Engineer: The target is 6-carboxy-5,6,7,8-tetrahydropterin synthase from Actinomycetes, possibly a single domain of it.

Target sequence: MSAHSVSVRHNFETAHRLPHLAGKCVNLHGHSWWMEAEVSAPALHAGAVVEFGALKARVREWIDVHLDHGAMLGADDPLVNVLAEHKSKVYRFGAQDPEPAEQLAHGLAHPTVEAVAELLARVVEDALRSLPAAPGARVAEVTVRETHVNSASWRSTEKDSS

Starting minibinder: SGEAARIIAQVRRDPNLSLEEMQRRARALRRAIEESDRLTPEQRRWLENAAGSLEEEVREFDEAGEDEREHVREIVVYLIETLAVGVYAWAN

The two are predicted to dock like this:
Amino acid sequence: MSAHSVSVRHNFETAHRLPHLAGKCVNLHGHSWWMEAEVSAPALHAGAVVEFGALKARVREWIDVHLDHGAMLGADDPLVNVLAEHKSKVYRFGAQDPEPAEQLAHGLAHPTVEAVAELLARVVEDALRSLPAAPGARVAEVTVRETHVNSASWRSTEKDSS
Amino acid sequence: SGEAARIIAQVRRDPNLSLEEMQRRARALRRAIEESDRLTPEQRRWLENAAGSLEEEVREFDEAGEDEREHVREIVVYLIETLAVGVYAWAN
Repeated sequence: MSAHSVSVRHNFETAHRLPHLAGKCVNLHGHSWWMEAEVSAPALHAGAVVEFGALKARVREWIDVHLDHGAMLGADDPLVNVLAEHKSKVYRFGAQDPEPAEQLAHGLAHPTVEAVAELLARVVEDALRSLPAAPGARVAEVTVRETHVNSASWRSTEKDSS
Repeated sequence: SGEAARIIAQVRRDPNLSLEEMQRRARALRRAIEESDRLTPEQRRWLENAAGSLEEEVREFDEAGEDEREHVREIVVYLIETLAVGVYAWAN
């Protein structure tokens, strides 16, 4: 049972499209995105779950480099090559030959709100593992909002360390 | 056309576009799409849809409150860039 948690919040502006779905999803459109990640642990280490500022800085930097002011696209999207050839920022989901940062989207074929939540959970987990943290510290939940009304959450299925 | 390439370079160099500049770029890109005789039906459909999305976001910027305006600007700038890339690559 986790007794302690901290949260990291960040917002970013990026575009996506979902050409495999019907309706307006087939058009490239941008959103302001908000994310909140909860990291929990059953006990503290040196009074903390993790160095909060360090975790926040690493997650923010990753998002700023790879997502912010760019587009999230499935790797098979015909826009990928056009945008990349002209140096527009693109983050690919499900690429067979991924760039290092795109390896975190392995198994996520499309940038749905749900897939973005799972991607960001992996980003936060990767950042967490690079830092000193309380024993059993883990990403418990990531919530993503892509408008005032649409949201998705990824929640860990692993049991708490107890 | 050289206009699309110039638009790409300009928004990458200075993304702090005024409303008037957003509107001017959107009109120029729409005109380039309409005047092109080199687009496949699929390319025309994509570019026309992207132009509509850009025009919608420009309206959103015009209507945005102070707290939201900078976020909407970033979206508009990226949509201008991507539409200009498409025009550059396909409409010429």

All structures and binding outcomes here are computed predictions, not measurements.

The first step is A89G, in binder helix 4. What does Ala89 touch, and how does glycine fare?

Analyst: The starting design has no reliable placement on the target, so no contacts can be assigned. Predicted affinity is lower with glycine, and the placement stays uncertain. Glycine's flexibility may weaken the helix. The start remains the baseline.

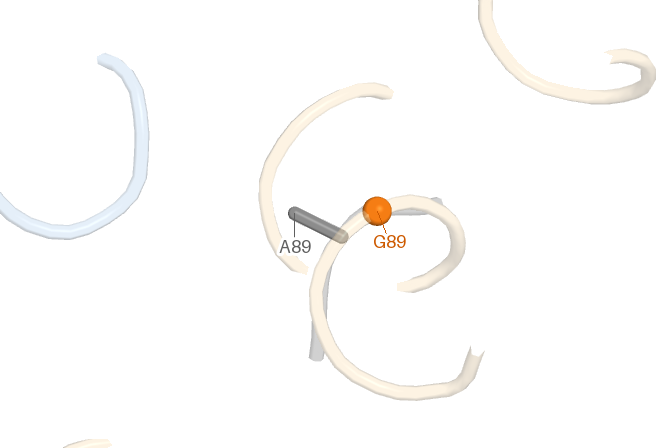
A89G, with the old binder overlaid on the new pose and no target residue near enough to draw; close-ups show old side chains gray, new ones orange and target residues blue. Each close-up shows one of several predicted models, with close polar atoms joined by dashes; only those that persist from model to model count as bonds in the text.

Engineer: What about W46I, in helix 3?

Analyst: Trp46 likewise has no assignable partners. This substitution is predicted to improve binding greatly and becomes the baseline. The binder now takes a defined position, with Ile46 against the target's Arg17, Pro78 and Leu79. A compact hydrophobic side chain probably fits where the bulky indole cannot.

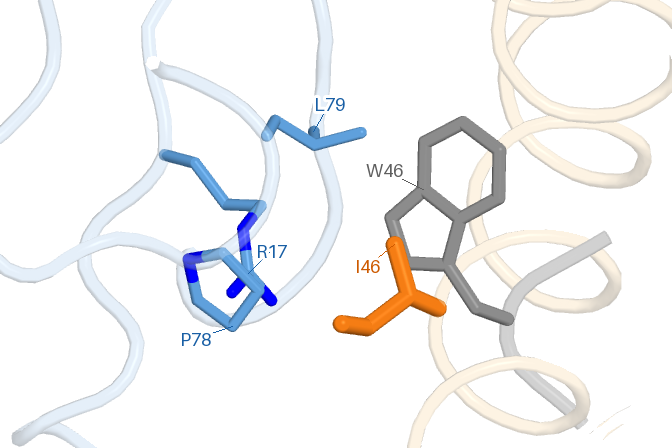
W46I beside target Arg17, Pro78 and Leu79.

Engineer: Further along that helix, how does S53Y do?

Analyst: Ser53 hydrogen-bonds to the backbone of target Leu28 and rests against His29. The variant is predicted to bind far worse. Tyrosine still meets His29 but loses the hydrogen bond, and some helix 4 packing on target Glu13 and His69 disappears. The ring may be too large for so close an approach. Ser53 stays.

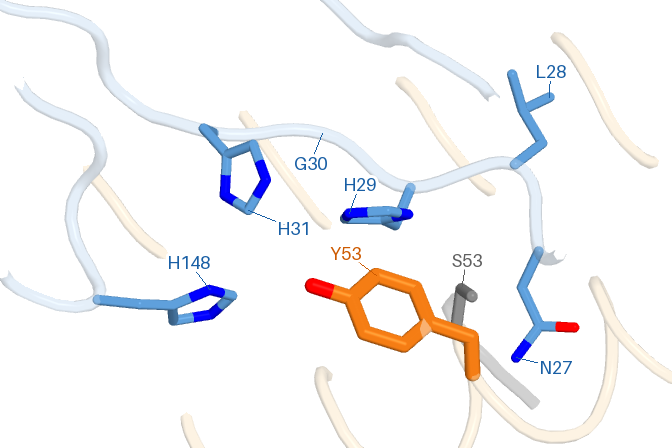
S53Y with target Asn27, Leu28, His29, Gly30, His31 and His148.

Engineer: And E81D, in helix 4?

Analyst: Glu81 forms a hydrogen bond with target Ser88. Aspartate is inferior by the score, so glutamate is retained. The new side chain only grazes Ser88, suggesting that, with the charge unchanged, reach is what matters.

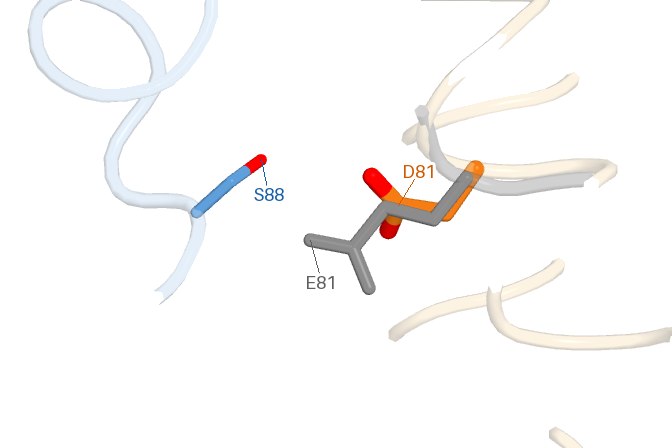
E81D next to target Ser88.

Engineer: What happens with I46M?

Analyst: Ile46 lies against target Arg17, Pro78 and Leu79. Methionine is predicted to impair binding. It keeps the latter two partners but loses Arg17, while binder Trp90 loses target Pro78. Branched isoleucine, which stays, may fill this site more snugly than flexible methionine or large tryptophan.

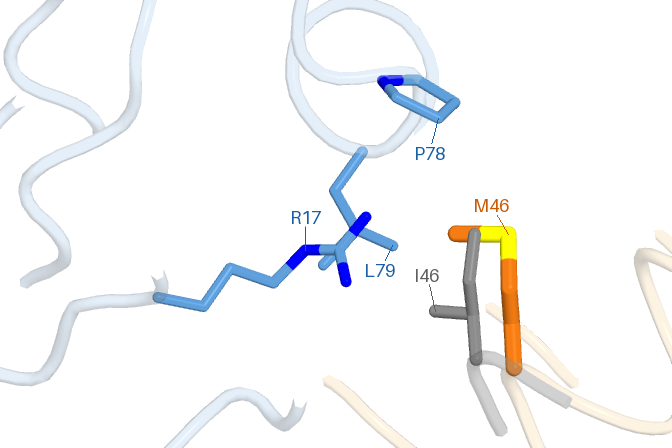
I46M with target Arg17, Pro78 and Leu79.

Engineer: What does L79K do in the binder's helix 4?

Analyst: The binder's Leu79 contacts target Leu28. Predicted affinity is much lower with lysine, and the binder can no longer be placed reliably. Putting a charge against a nonpolar side chain is probably costly. The baseline is unchanged.

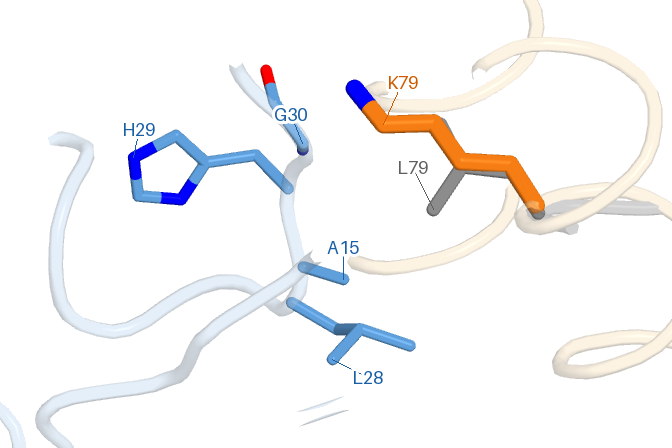
L79K overlaid on the earlier design's pose, with target Ala15, Leu28, His29 and Gly30.

Engineer: How about H71R, earlier in that helix?

Analyst: His71 both packs against and hydrogen-bonds to target Glu13. The variant is predicted to bind worse and is set aside. Arginine keeps the packing without the bond. Elsewhere, binder Glu56 loses a salt bridge to target Lys24, and binder Glu74 gains a hydrogen bond to target His69. The cost may lie in this wider rearrangement.

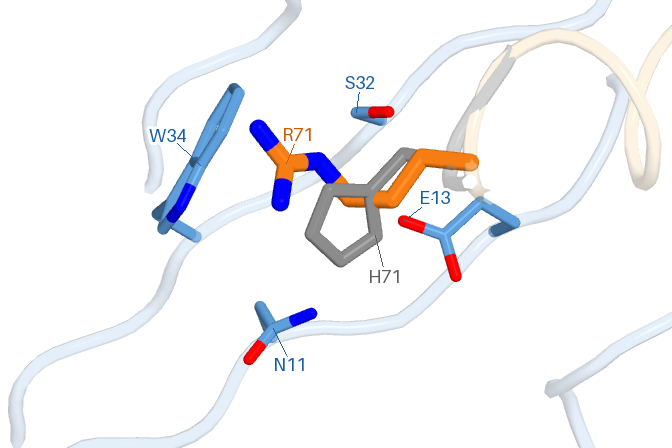
H71R near target Asn11, Glu13, Ser32 and Trp34.

Engineer: What comes of E42R, in helix 3?

Analyst: Glu42 only brushes target Pro78. The substitution is predicted to be very damaging, so Glu42 stays. Arginine actually packs against Pro78, and the contacts don't explain the result. Reversing the charge might disturb the helix or longer-range electrostatics.

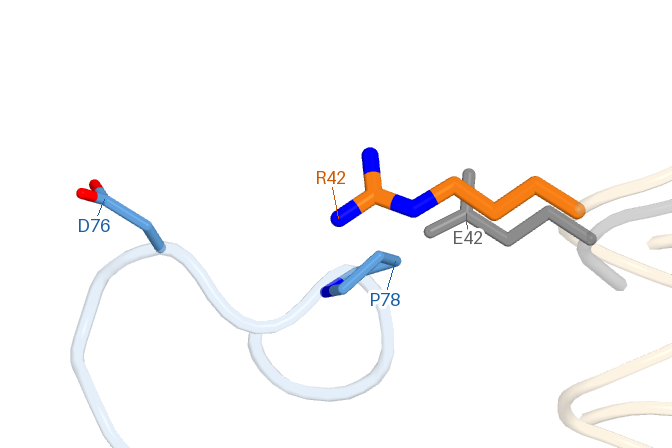
E42R beside target Asp76 and Pro78.

Engineer: Back in helix 4, how does E74A fare?

Analyst: Glu74 touches target Glu13 and His69, with its negative charge close to those of Glu13 and Asp68. Alanine is predicted to be advantageous and joins Ile46 in the baseline. It keeps both packing partners, and binder Thr82 gains target Leu28. Relief of charge repulsion likely outweighs the loss of a hydrogen bond from binder Tyr78 to the backbone of target Ala71.

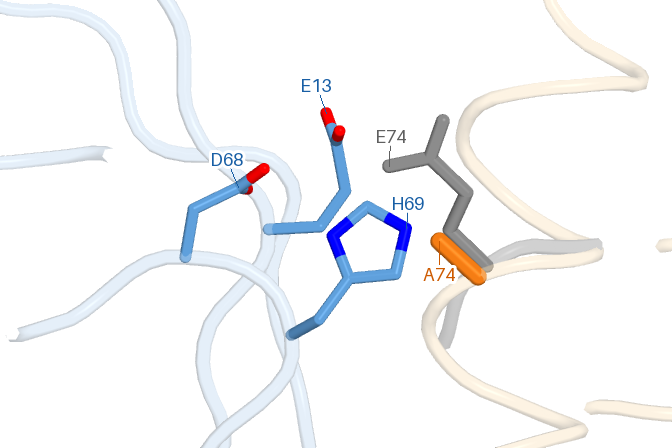
E74A with target Glu13, Asp68 and His69.

Engineer: And W90I, near the end of that helix?

Analyst: Trp90 covers the target's Pro78, Leu79 and Val82. Predicted affinity is far lower with isoleucine, which finds no consistent partner. Binder Ile46 also loses target Pro78 and Leu79, and binder Asn49 loses its hydrogen bond to target Asn27. The broad ring seems to anchor this region, and it is kept.

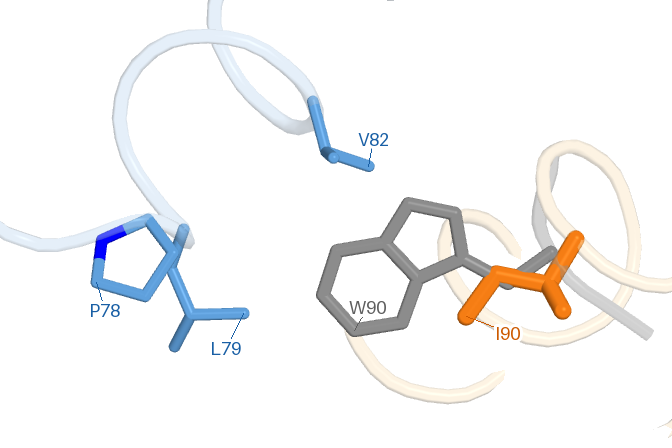
W90I with target Pro78, Leu79 and Val82.

Engineer: What is the prediction for Y78I, also in helix 4?

Analyst: Tyr78 lies against target Ala15, His69, Gly70 and Ala71, and hydrogen-bonds to the backbone of target Lys89. The variant is predicted to bind better and becomes the baseline. Ile78 contacts target Glu13, Thr14 and His69. Binder Ala50, Ile75 and Leu79 gain target Leu28, Ser32 and His29, respectively, though binder Ala74 loses target His69. The smaller side chain may let both helices settle more closely.

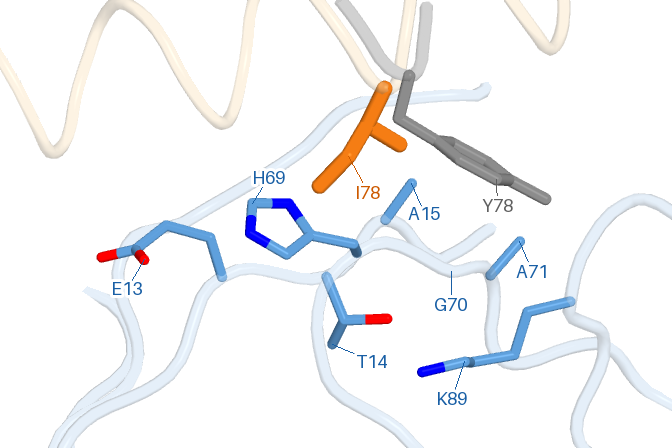
Y78I among target Glu13, Thr14, Ala15, His69, Gly70, Ala71 and Lys89.

Engineer: One turn along, what does T82P do?

Analyst: Thr82 sits against target Leu28 and Leu83. Proline is predicted to impair binding, so threonine remains. Both contacts survive, but binder His71 and Ile75 lose packing on target Glu13, among other shifts. Proline lacks a backbone amide hydrogen and probably distorts the helix.

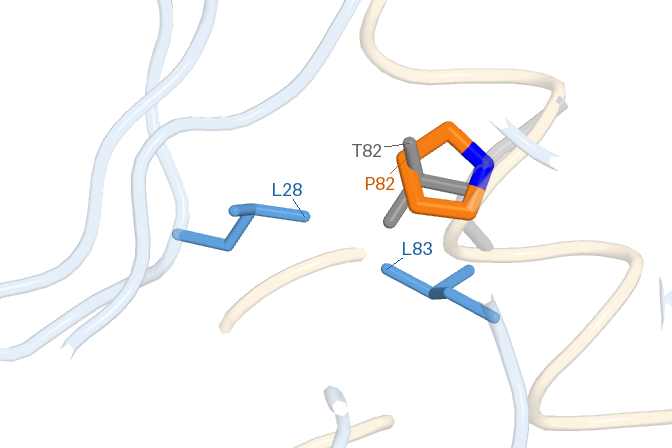
T82P beside target Leu28 and Leu83.

Engineer: How does L79K fare on this baseline?

Analyst: Binder Leu79 now touches both Leu28 and His29 of the target. Lysine is far inferior by the score and is dropped. It reaches both residues, but binder Ala50, Ser53 and Ile75 lose packing on target Leu28, His29 and Ser32, respectively. Again, the likely cost is partly burying a charge.

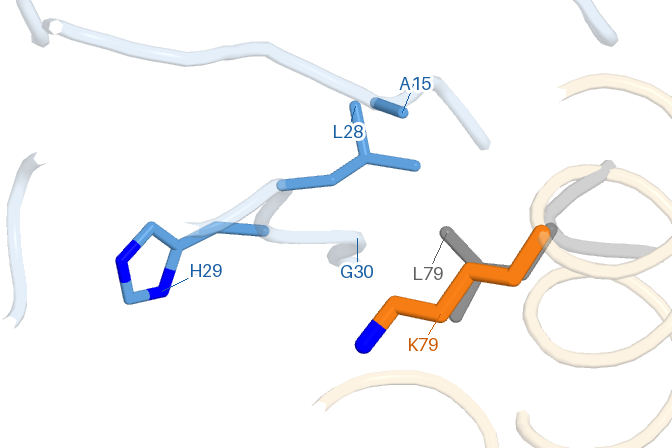
L79K with target Ala15, Leu28, His29 and Gly30.

Engineer: And L79V, at the same position?

Analyst: The leucine starts from those same contacts, and predicted affinity is about unchanged with valine. Val79 keeps target His29 but not Leu28, while binder Glu57 gains a hydrogen bond to the backbone of target Gly30. Set beside lysine, this suggests that nonpolar character matters more than exact size. The baseline keeps leucine.

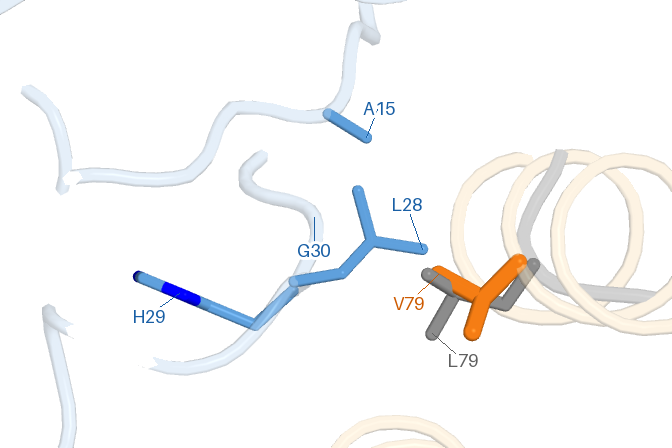
L79V with target Ala15, Leu28, His29 and Gly30.

Engineer: What does H71R do in the present background?

Analyst: His71 now hydrogen-bonds to target Asn11 and Glu13 and packs against the latter. Arginine is predicted to be tolerated, with no clear gain, so histidine stays. Arg71 rests on target Glu13 and Ser32 without either bond. Those bonds appear dispensable here, and the substitution's effect seems to depend on the surrounding sequence.

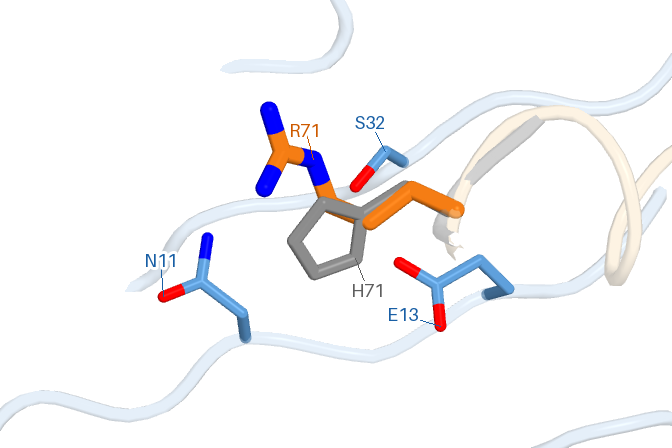
H71R near target Asn11, Glu13 and Ser32.

Engineer: How does the step to A74S turn out?

Analyst: Ala74 touches target Glu13. The variant is predicted to bind about equally well, and alanine is retained. Serine keeps Glu13 and adds packing and a hydrogen bond with target His69, while binder Ile78 loses target Thr14. Either small, neutral residue presumably avoids the repulsion that glutamate meets.

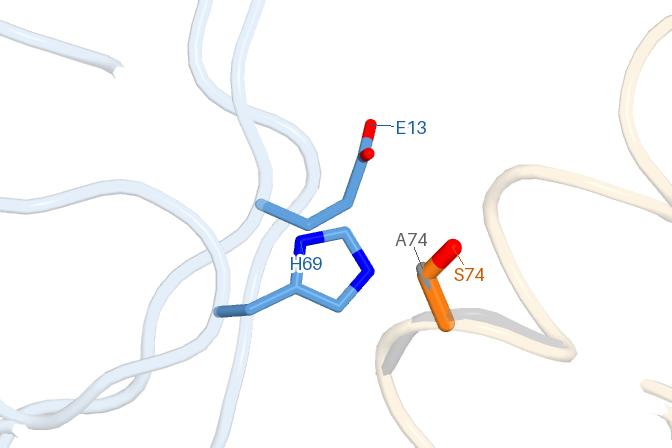
A74S beside target Glu13 and His69.

Engineer: Which design ranks highest overall?

Analyst: The one carrying W46I+E74A+Y78I. It has a confidently modelled interface and is predicted to bind far better than the start.

Its sequence: SGEAARIIAQVRRDPNLSLEEMQRRARALRRAIEESDRLTPEQRRILENAAGSLEEEVREFDEAGEDEREHVRAIVVILIETLAVGVYAWAN

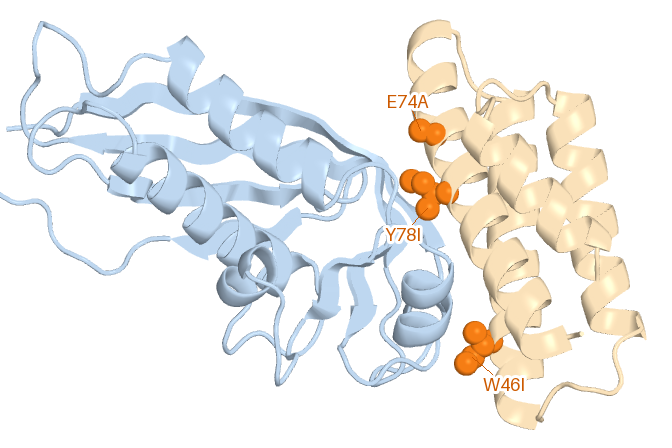
The final complex, with the target pale blue, the binder pale orange and the W46I+E74A+Y78I side chains as orange spheres.

Engineer: What does this target want from a binder?

Analyst: The predictions favor a largely nonpolar face on helices 3 and 4, with side chains sized to each site. Compact Ile46 and broad Trp90 share the target's Pro78 and Leu79. Binder position 78 favors isoleucine over tyrosine, and position 79 takes leucine or valine beside target His29. Binder Ile75, Thr82, Val85, Tyr88 and Ala89 extend the modelled packing.

Among the other binder positions, 53 favors a small serine that bonds to the backbone of target Leu28, and 81 a glutamate long enough to reach target Ser88. Position 74 favors a small, neutral residue near the target's acidic Glu13 and Asp68, while 71 accepts histidine or, in the final background, arginine.

The predictions disfavor tryptophan or methionine at 46, a bulky ring at 53, an acid at 74, lysine at 79, arginine at 42 and shrinking Trp90 to isoleucine. They also weigh against helix-disrupting residues in helix 4, namely proline at 82 and, less certainly, glycine at 89.